# Shaping a minibinder against tRNA-specific adenosine deaminase

An isoleucine on a strand of the Burkholderiales tRNA-specific adenosine deaminase offered a binder both a branched hydrophobic side chain and a backbone open to hydrogen bonding. Nearby helices added nonpolar and charged surface, and a 71-residue minibinder was modelled against this site through its strands and loops.

Target sequence: MDAPCTVPSASSAAGEADLLHMRAALEQARHAWALGEVPVGAVVVKDGVVIATGFNQPIGKHDPTAHAEIMALRRAAEILGNYRLPGCELYVTLEPCVMCSGAMMHARLARVVFGAADPKTGACGSVLNLFEQDQLNHHTALLGGVMAEECGQLLKDFFAMRREQLKQQRLQAAAGEGSQENGAA

Starting binder: EEDESNIKYIALYDEVNGAPIPLIVAKVNKKKKTIKLFQQELGLTFEEIVEDPKLKKKLIKMLEEIIKELQ

A model of the two together, with the target as the first chain:
Amino acid sequence: MDAPCTVPSASSAAGEADLLHMRAALEQARHAWALGEVPVGAVVVKDGVVIATGFNQPIGKHDPTAHAEIMALRRAAEILGNYRLPGCELYVTLEPCVMCSGAMMHARLARVVFGAADPKTGACGSVLNLFEQDQLNHHTALLGGVMAEECGQLLKDFFAMRREQLKQQRLQAAAGEGSQENGAA
Amino acid sequence: EEDESNIKYIALYDEVNGAPIPLIVAKVNKKKKTIKLFQQELGLTFEEIVEDPKLKKKLIKMLEEIIKELQ
Repeated sequence: MDAPCTVPSASSAAGEADLLHMRAALEQARHAWALGEVPVGAVVVKDGVVIATGFNQPIGKHDPTAHAEIMALRRAAEILGNYRLPGCELYVTLEPCVMCSGAMMHARLARVVFGAADPKTGACGSVLNLFEQDQLNHHTALLGGVMAEECGQLLKDFFAMRREQLKQQRLQAAAGEGSQENGAA
Repeated sequence: EEDESNIKYIALYDEVNGAPIPLIVAKVNKKKKTIKLFQQELGLTFEEIVEDPKLKKKLIKMLEEIIKELQ
């Protein structure tokens, strides 16, 4: 008789607090949207307290590393007075990329919780899973899919808006170009 | 000071669409009886919090909890 091999989705299933904290991360994502940034948000929780927040802002900061997770990690580290964040949980609305996953491993988080999967750059189960690499991961637990539909819909809505804006800009440019070219004949 | 078992975090939250958004985070060292206050980077100033009666009540409750931990 084999010992039970638990690959725990059940032991890491979302609780009421996880939903509440992901809603807080979604509010951060809405801040990013308001600034014209891809709407990704993050929070860091310690002992049930939201101690730090972050939102995606690489355009506004002129900083390719200014992802929601990185901004939240930096603030949390400042508050704890430590670059390691023992007992902290990070909630983010979109599956972390390789850069952010690496930062989280340096932070020694207890747990990372993400919303929507990212099939293009996700490093927590989509493109690869850095947290399954025992040489890299220092016991950080991973939970995905928390409010995944809501988190994903916000991103879909943002890009739909950007496609519509681009379409209107192209139509306006074509109308202006047509007016200018009427004189060319 | 660096012993996490002696540290308690207390937050003043504003509620935005049902979500707890921290405006102030207090780091309380229960052994040394010290505190540090951290204001969130895009949040309200202390003056603005005190001028809002709803947030002022929450600040008073946060201060009461801090005092309880320092006793």

However plausible, the structures and binding effects described here were computed, not measured.

## The periphery and the second strand

The first design combined T45S, in a binder loop, with M62F, in its second helix, and there was reason to expect stronger binding. Neither position held a lasting contact with the target before or after, so the contacts did not explain the gain, and neither edit could be credited alone. Both were carried forward.

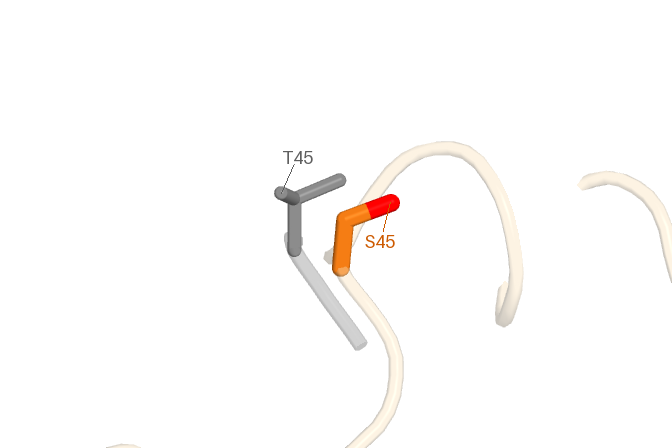
Binder edit T45S, with the old side chain gray and the new one orange; target residues, blue in close-ups, are too distant to be drawn here. In every panel, a dashed line is a polar contact in that particular model; the text counts only contacts that most of the models share.

With V25M, on the second strand, the binder was predicted to bind far less tightly than the best design so far. Valine had rested against target I51, whereas methionine reached I79. Binder Y9 lost target K46, V49 and I51, although binder F38 and E41 gained contacts, including a salt bridge from E41 to target K61. The longer side chain probably disturbed the fit around Y9. Valine stayed.

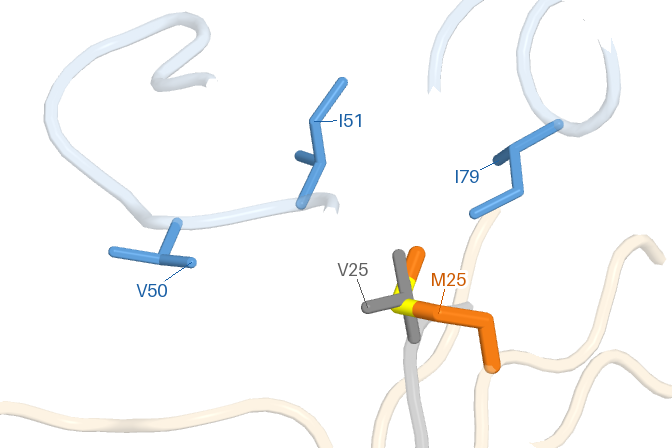
Binder edit V25M with target V50, I51 and I79.

In the presence of the loop edit E41K, modelled binding was greatly diminished. The glutamate had no persistent partner in the best design so far, and the variant could not be placed reliably on the target. A positive charge near target K61 might have been unfavorable, but no contact established this. The edit was dropped.

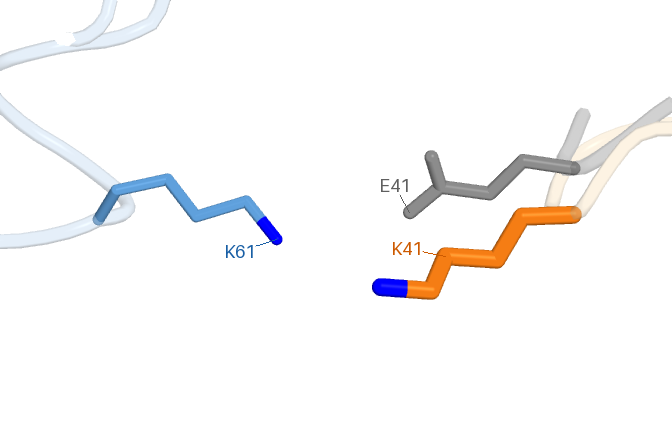
Binder edit E41K, laid onto the earlier design's pose, with target K61.

## Along the target helix from L20 to H31

The binder carrying N17K and P20L roughly matched the best design so far in predicted binding. In the loop, asparagine had hydrogen-bonded to target E27; lysine gave that up and sat near the like charge of target R30. On the second strand, leucine kept proline's contact with target L20, while binder A19 lost target A24. The edits may have been individually mild or may have offset each other. Neither was kept.

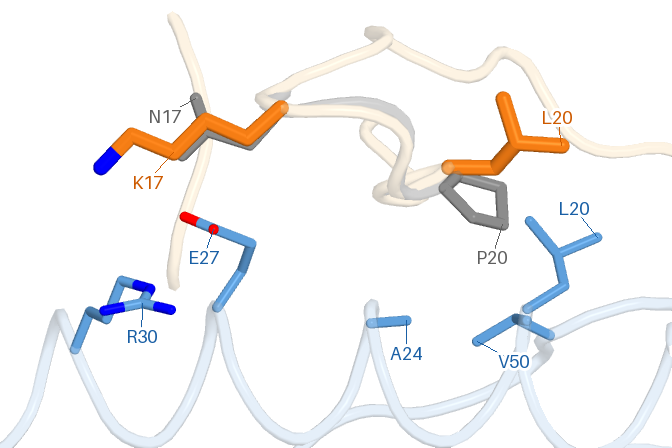
Binder edits N17K and P20L with target L20, A24, E27, R30 and V50.

With I21V introduced on the second strand, computed affinity held about steady. The smaller valine still lay against target E27, but both it and binder A19 lost target A24. A branched side chain that reached E27 seemed to be enough here. Isoleucine was retained.

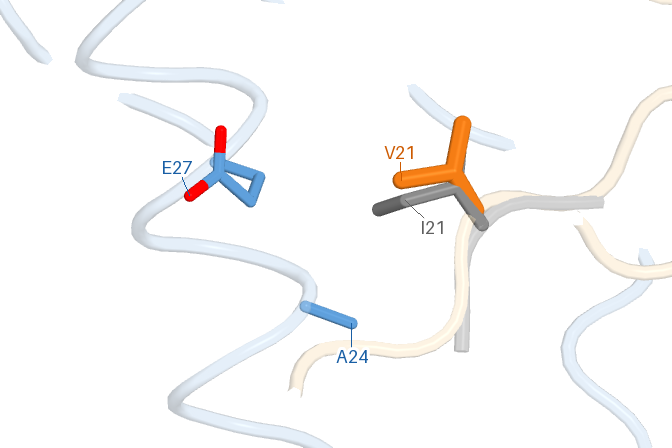
Binder edit I21V with target A24 and E27.

## Around the target's V50, I51 and I79, and the flanking binder loops

On the first strand, Y13Q lowered predicted binding. Tyrosine had covered target V50 and hydrogen-bonded to its backbone, whereas glutamine only grazed it. Binder Y9 also lost target V49, and binder I21 lost target A24. Glutamine can form hydrogen bonds, but presumably could not replace the ring's reach and broad surface. The edit was set aside.

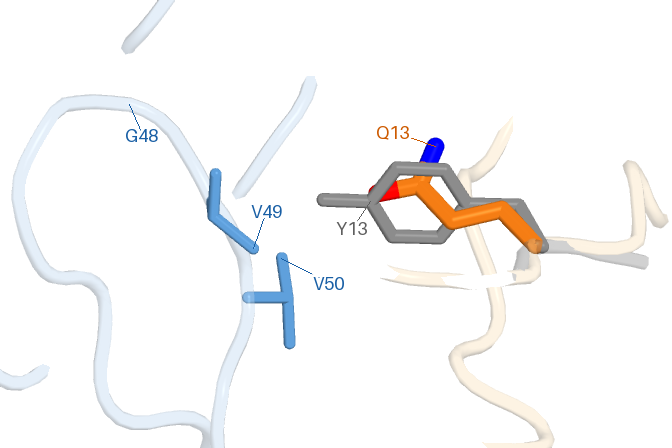
Binder edit Y13Q with target G48, V49 and V50.

There was reason to expect that E41M made binding much weaker. As with lysine, a loop residue without a stable contact was replaced and the binder's placement became uncertain. Methionine is neutral, so charge repulsion could not account for both results. Loss of the carboxylate was a likelier common cause, though its role remained unclear. Glutamate stayed.

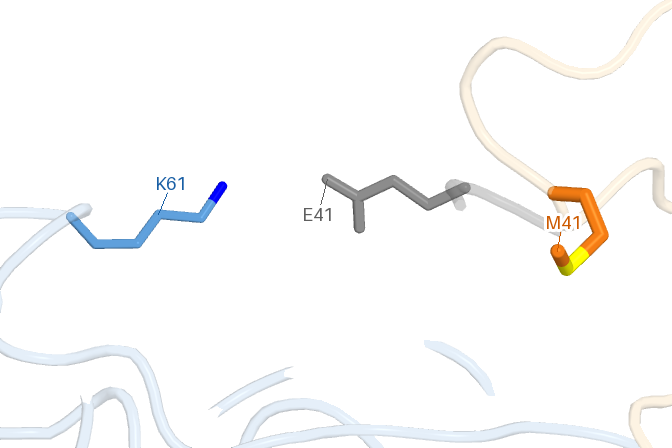
Binder edit E41M, laid onto the earlier design's pose, with target K61.

With N17Q and V25I, the binder was expected to bind less tightly. The longer glutamine lost the loop's hydrogen bond to target E27 and merely brushed E27 and R30. Isoleucine preserved the strand's contact with target I51 but added bulk. Since the design containing N17K had tolerated losing that bond, crowding at position 25 was plausible, but neither edit was isolated. Both were discarded.

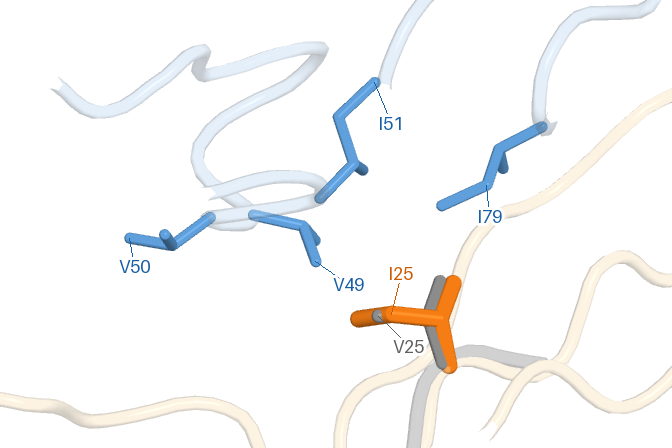
Binder edit V25I with target V49, V50, I51 and I79.

In the presence of Y9I, on the first strand, computed binding was diminished. Tyrosine had spanned target K46, V49, I51, I79 and L80, bridging strand and helix. Isoleucine reached only I51 and L80, suggesting that this patch needed breadth as well as hydrophobicity. Tyrosine was kept.

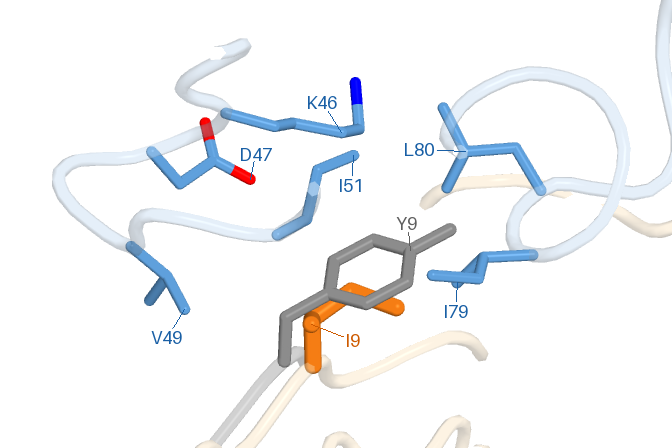
Binder edit Y9I with target K46, D47, V49, I51, I79 and L80.

The design carrying K27E, on the second strand, fell short of the best design so far in predicted binding. Lysine had hydrogen-bonded to the backbone of target I79 and L80, while glutamate scarcely reached I79. Backbone carbonyls exposed at the end of a helix suit a positive hydrogen-bond donor, which probably explained the preference. Lysine remained.

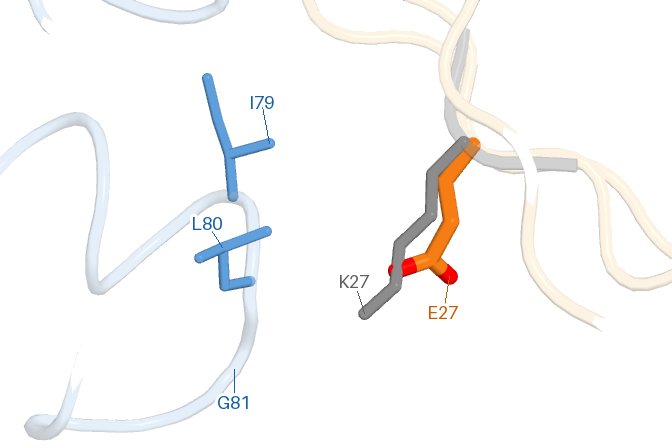
Binder edit K27E with target I79, L80 and G81.

## Across the binder's sheet and its rim

With A19I and I21A introduced on the second strand, modelled affinity fell. Isoleucine at 19 kept target R23 and A24 and added E27, but alanine at 21 no longer held A24 or E27. Binder V16 and N17 also lost target E27, although binder P20 gained target V50. Moving bulk along the strand apparently disrupted the group around E27, with neither edit separately accountable. The pair was dropped.

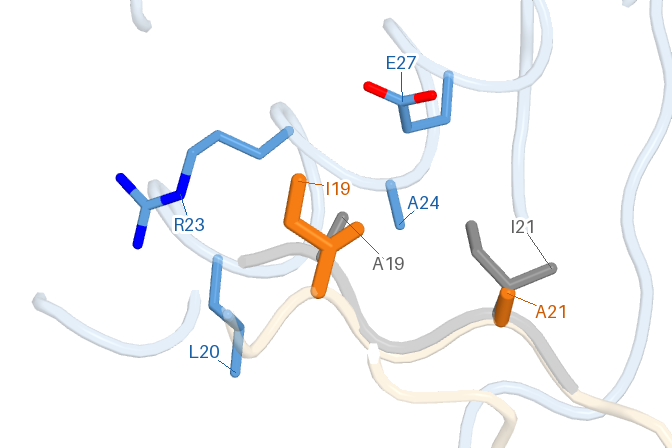
Binder edits A19I and I21A with target L20, R23, A24 and E27.

Together, P22V and Q39D sharply lowered predicted binding. On the second strand, proline had touched target V50 and T53, and valine kept only V50. On the third, the backbone hydrogen bond from position 39 to target R75 survived. Binder A19 and I21 lost target A24, and packing against target E27 shifted from binder N17 to A19. Proline may have set the strand's shape, but the new negative charge could also have contributed. Neither edit was retained.

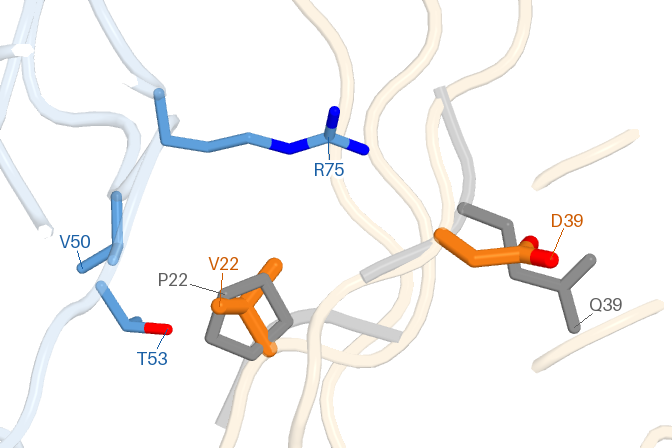
Binder edits P22V and Q39D with target V50, T53 and R75.

There was reason to expect that L44K made binding stronger. Neither leucine nor lysine at this loop position engaged the target consistently, leaving the gain unexplained by contacts. Lysine may simply have suited a solvent-facing position better. The edit joined T45S and M62F in the best design so far.

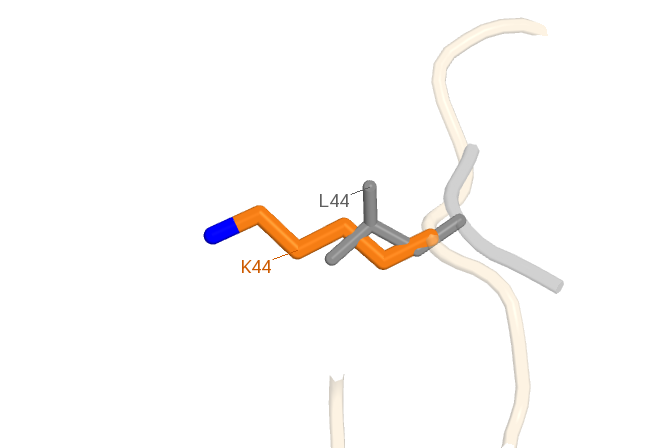
Binder edit L44K, with no target residue near enough to be drawn.

With A19S, the binder was predicted to bind less tightly than that updated design. Alanine on the second strand had nestled against target R23 and A24. Serine kept R23 and added a hydrogen bond to its backbone, but lost A24. The bond perhaps failed to repay the cost of taking a hydroxyl out of water. Alanine stayed.

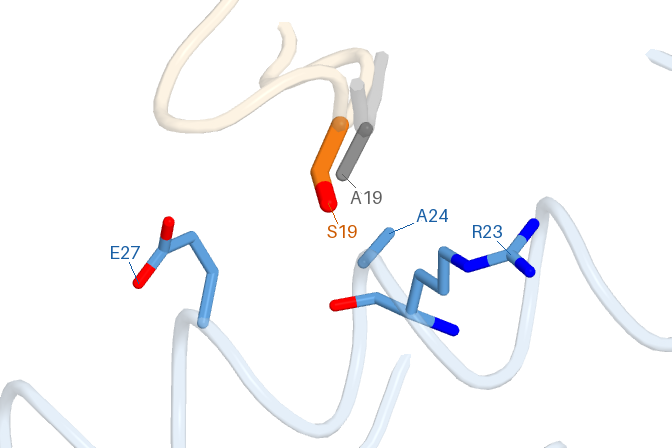
Binder edit A19S with target R23, A24 and E27.

In the presence of Y9Q and A11W, both on the first strand, modelled binding was greatly diminished. Glutamine traded tyrosine's broad packing for a hydrogen bond to the backbone of target I79. Alanine had only skimmed target V49 and V50, whereas tryptophan pressed against I51 and I79. Binder V25, F38 and E41 gained contacts, but binder E4 lost its salt bridge to target K46, and binder Y13 and N17 lost packing. The new ring apparently could not substitute for the old one, though the two effects were not separated. Both edits were discarded.

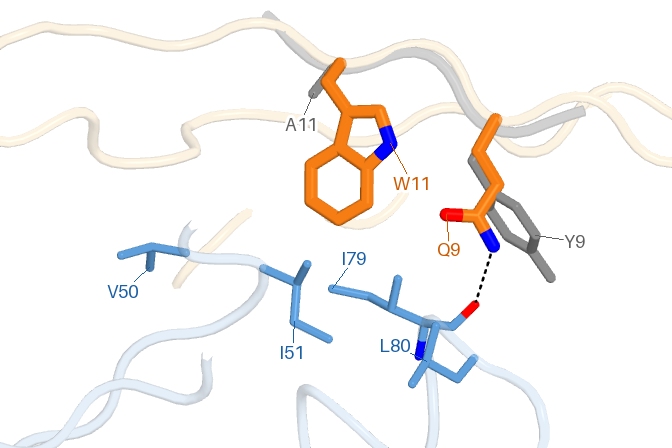
Binder edits Y9Q and A11W, with the old binder laid onto the new pose, beside target V50, I51, I79 and L80.

## The interface as a whole

The best design overall carried L44K, T45S and M62F, and its predicted binding was far better than that of the starting binder.

Final binder: EEDESNIKYIALYDEVNGAPIPLIVAKVNKKKKTIKLFQQELGKSFEEIVEDPKLKKKLIKFLEEIIKELQ

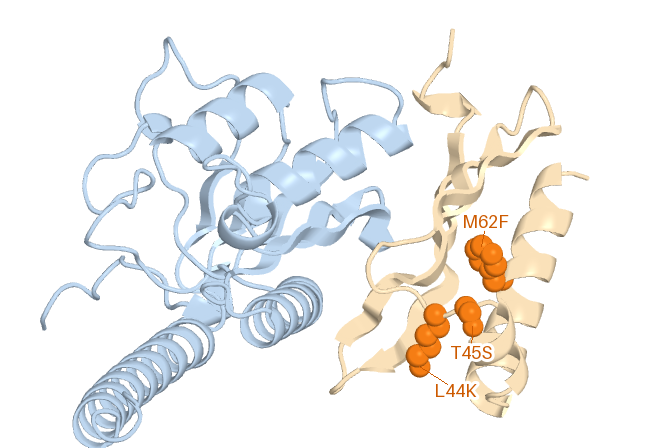
The whole final complex, with the target pale blue, the binder pale orange and side chains that differ from the start as orange spheres.

The predictions favored keeping the contact face intact, since the gains came from positions without lasting target contacts. On the binder, they favored a broad aromatic ring at 9 across target I51, I79 and L80, a tyrosine at 13 to cover and hydrogen-bond with target V50, a compact valine at 25, and a positive donor at 27 for the end of the target helix. Along target R23 to E27, they favored a small nonpolar residue at binder position 19 and accepted isoleucine or valine at 21. Support for binder P22 was less direct, resting on a paired edit.

The predictions argued against removing binder E41, lengthening the side chain at 25, reversing the charge at 27, or exchanging established nonpolar packing for an isolated hydrogen bond.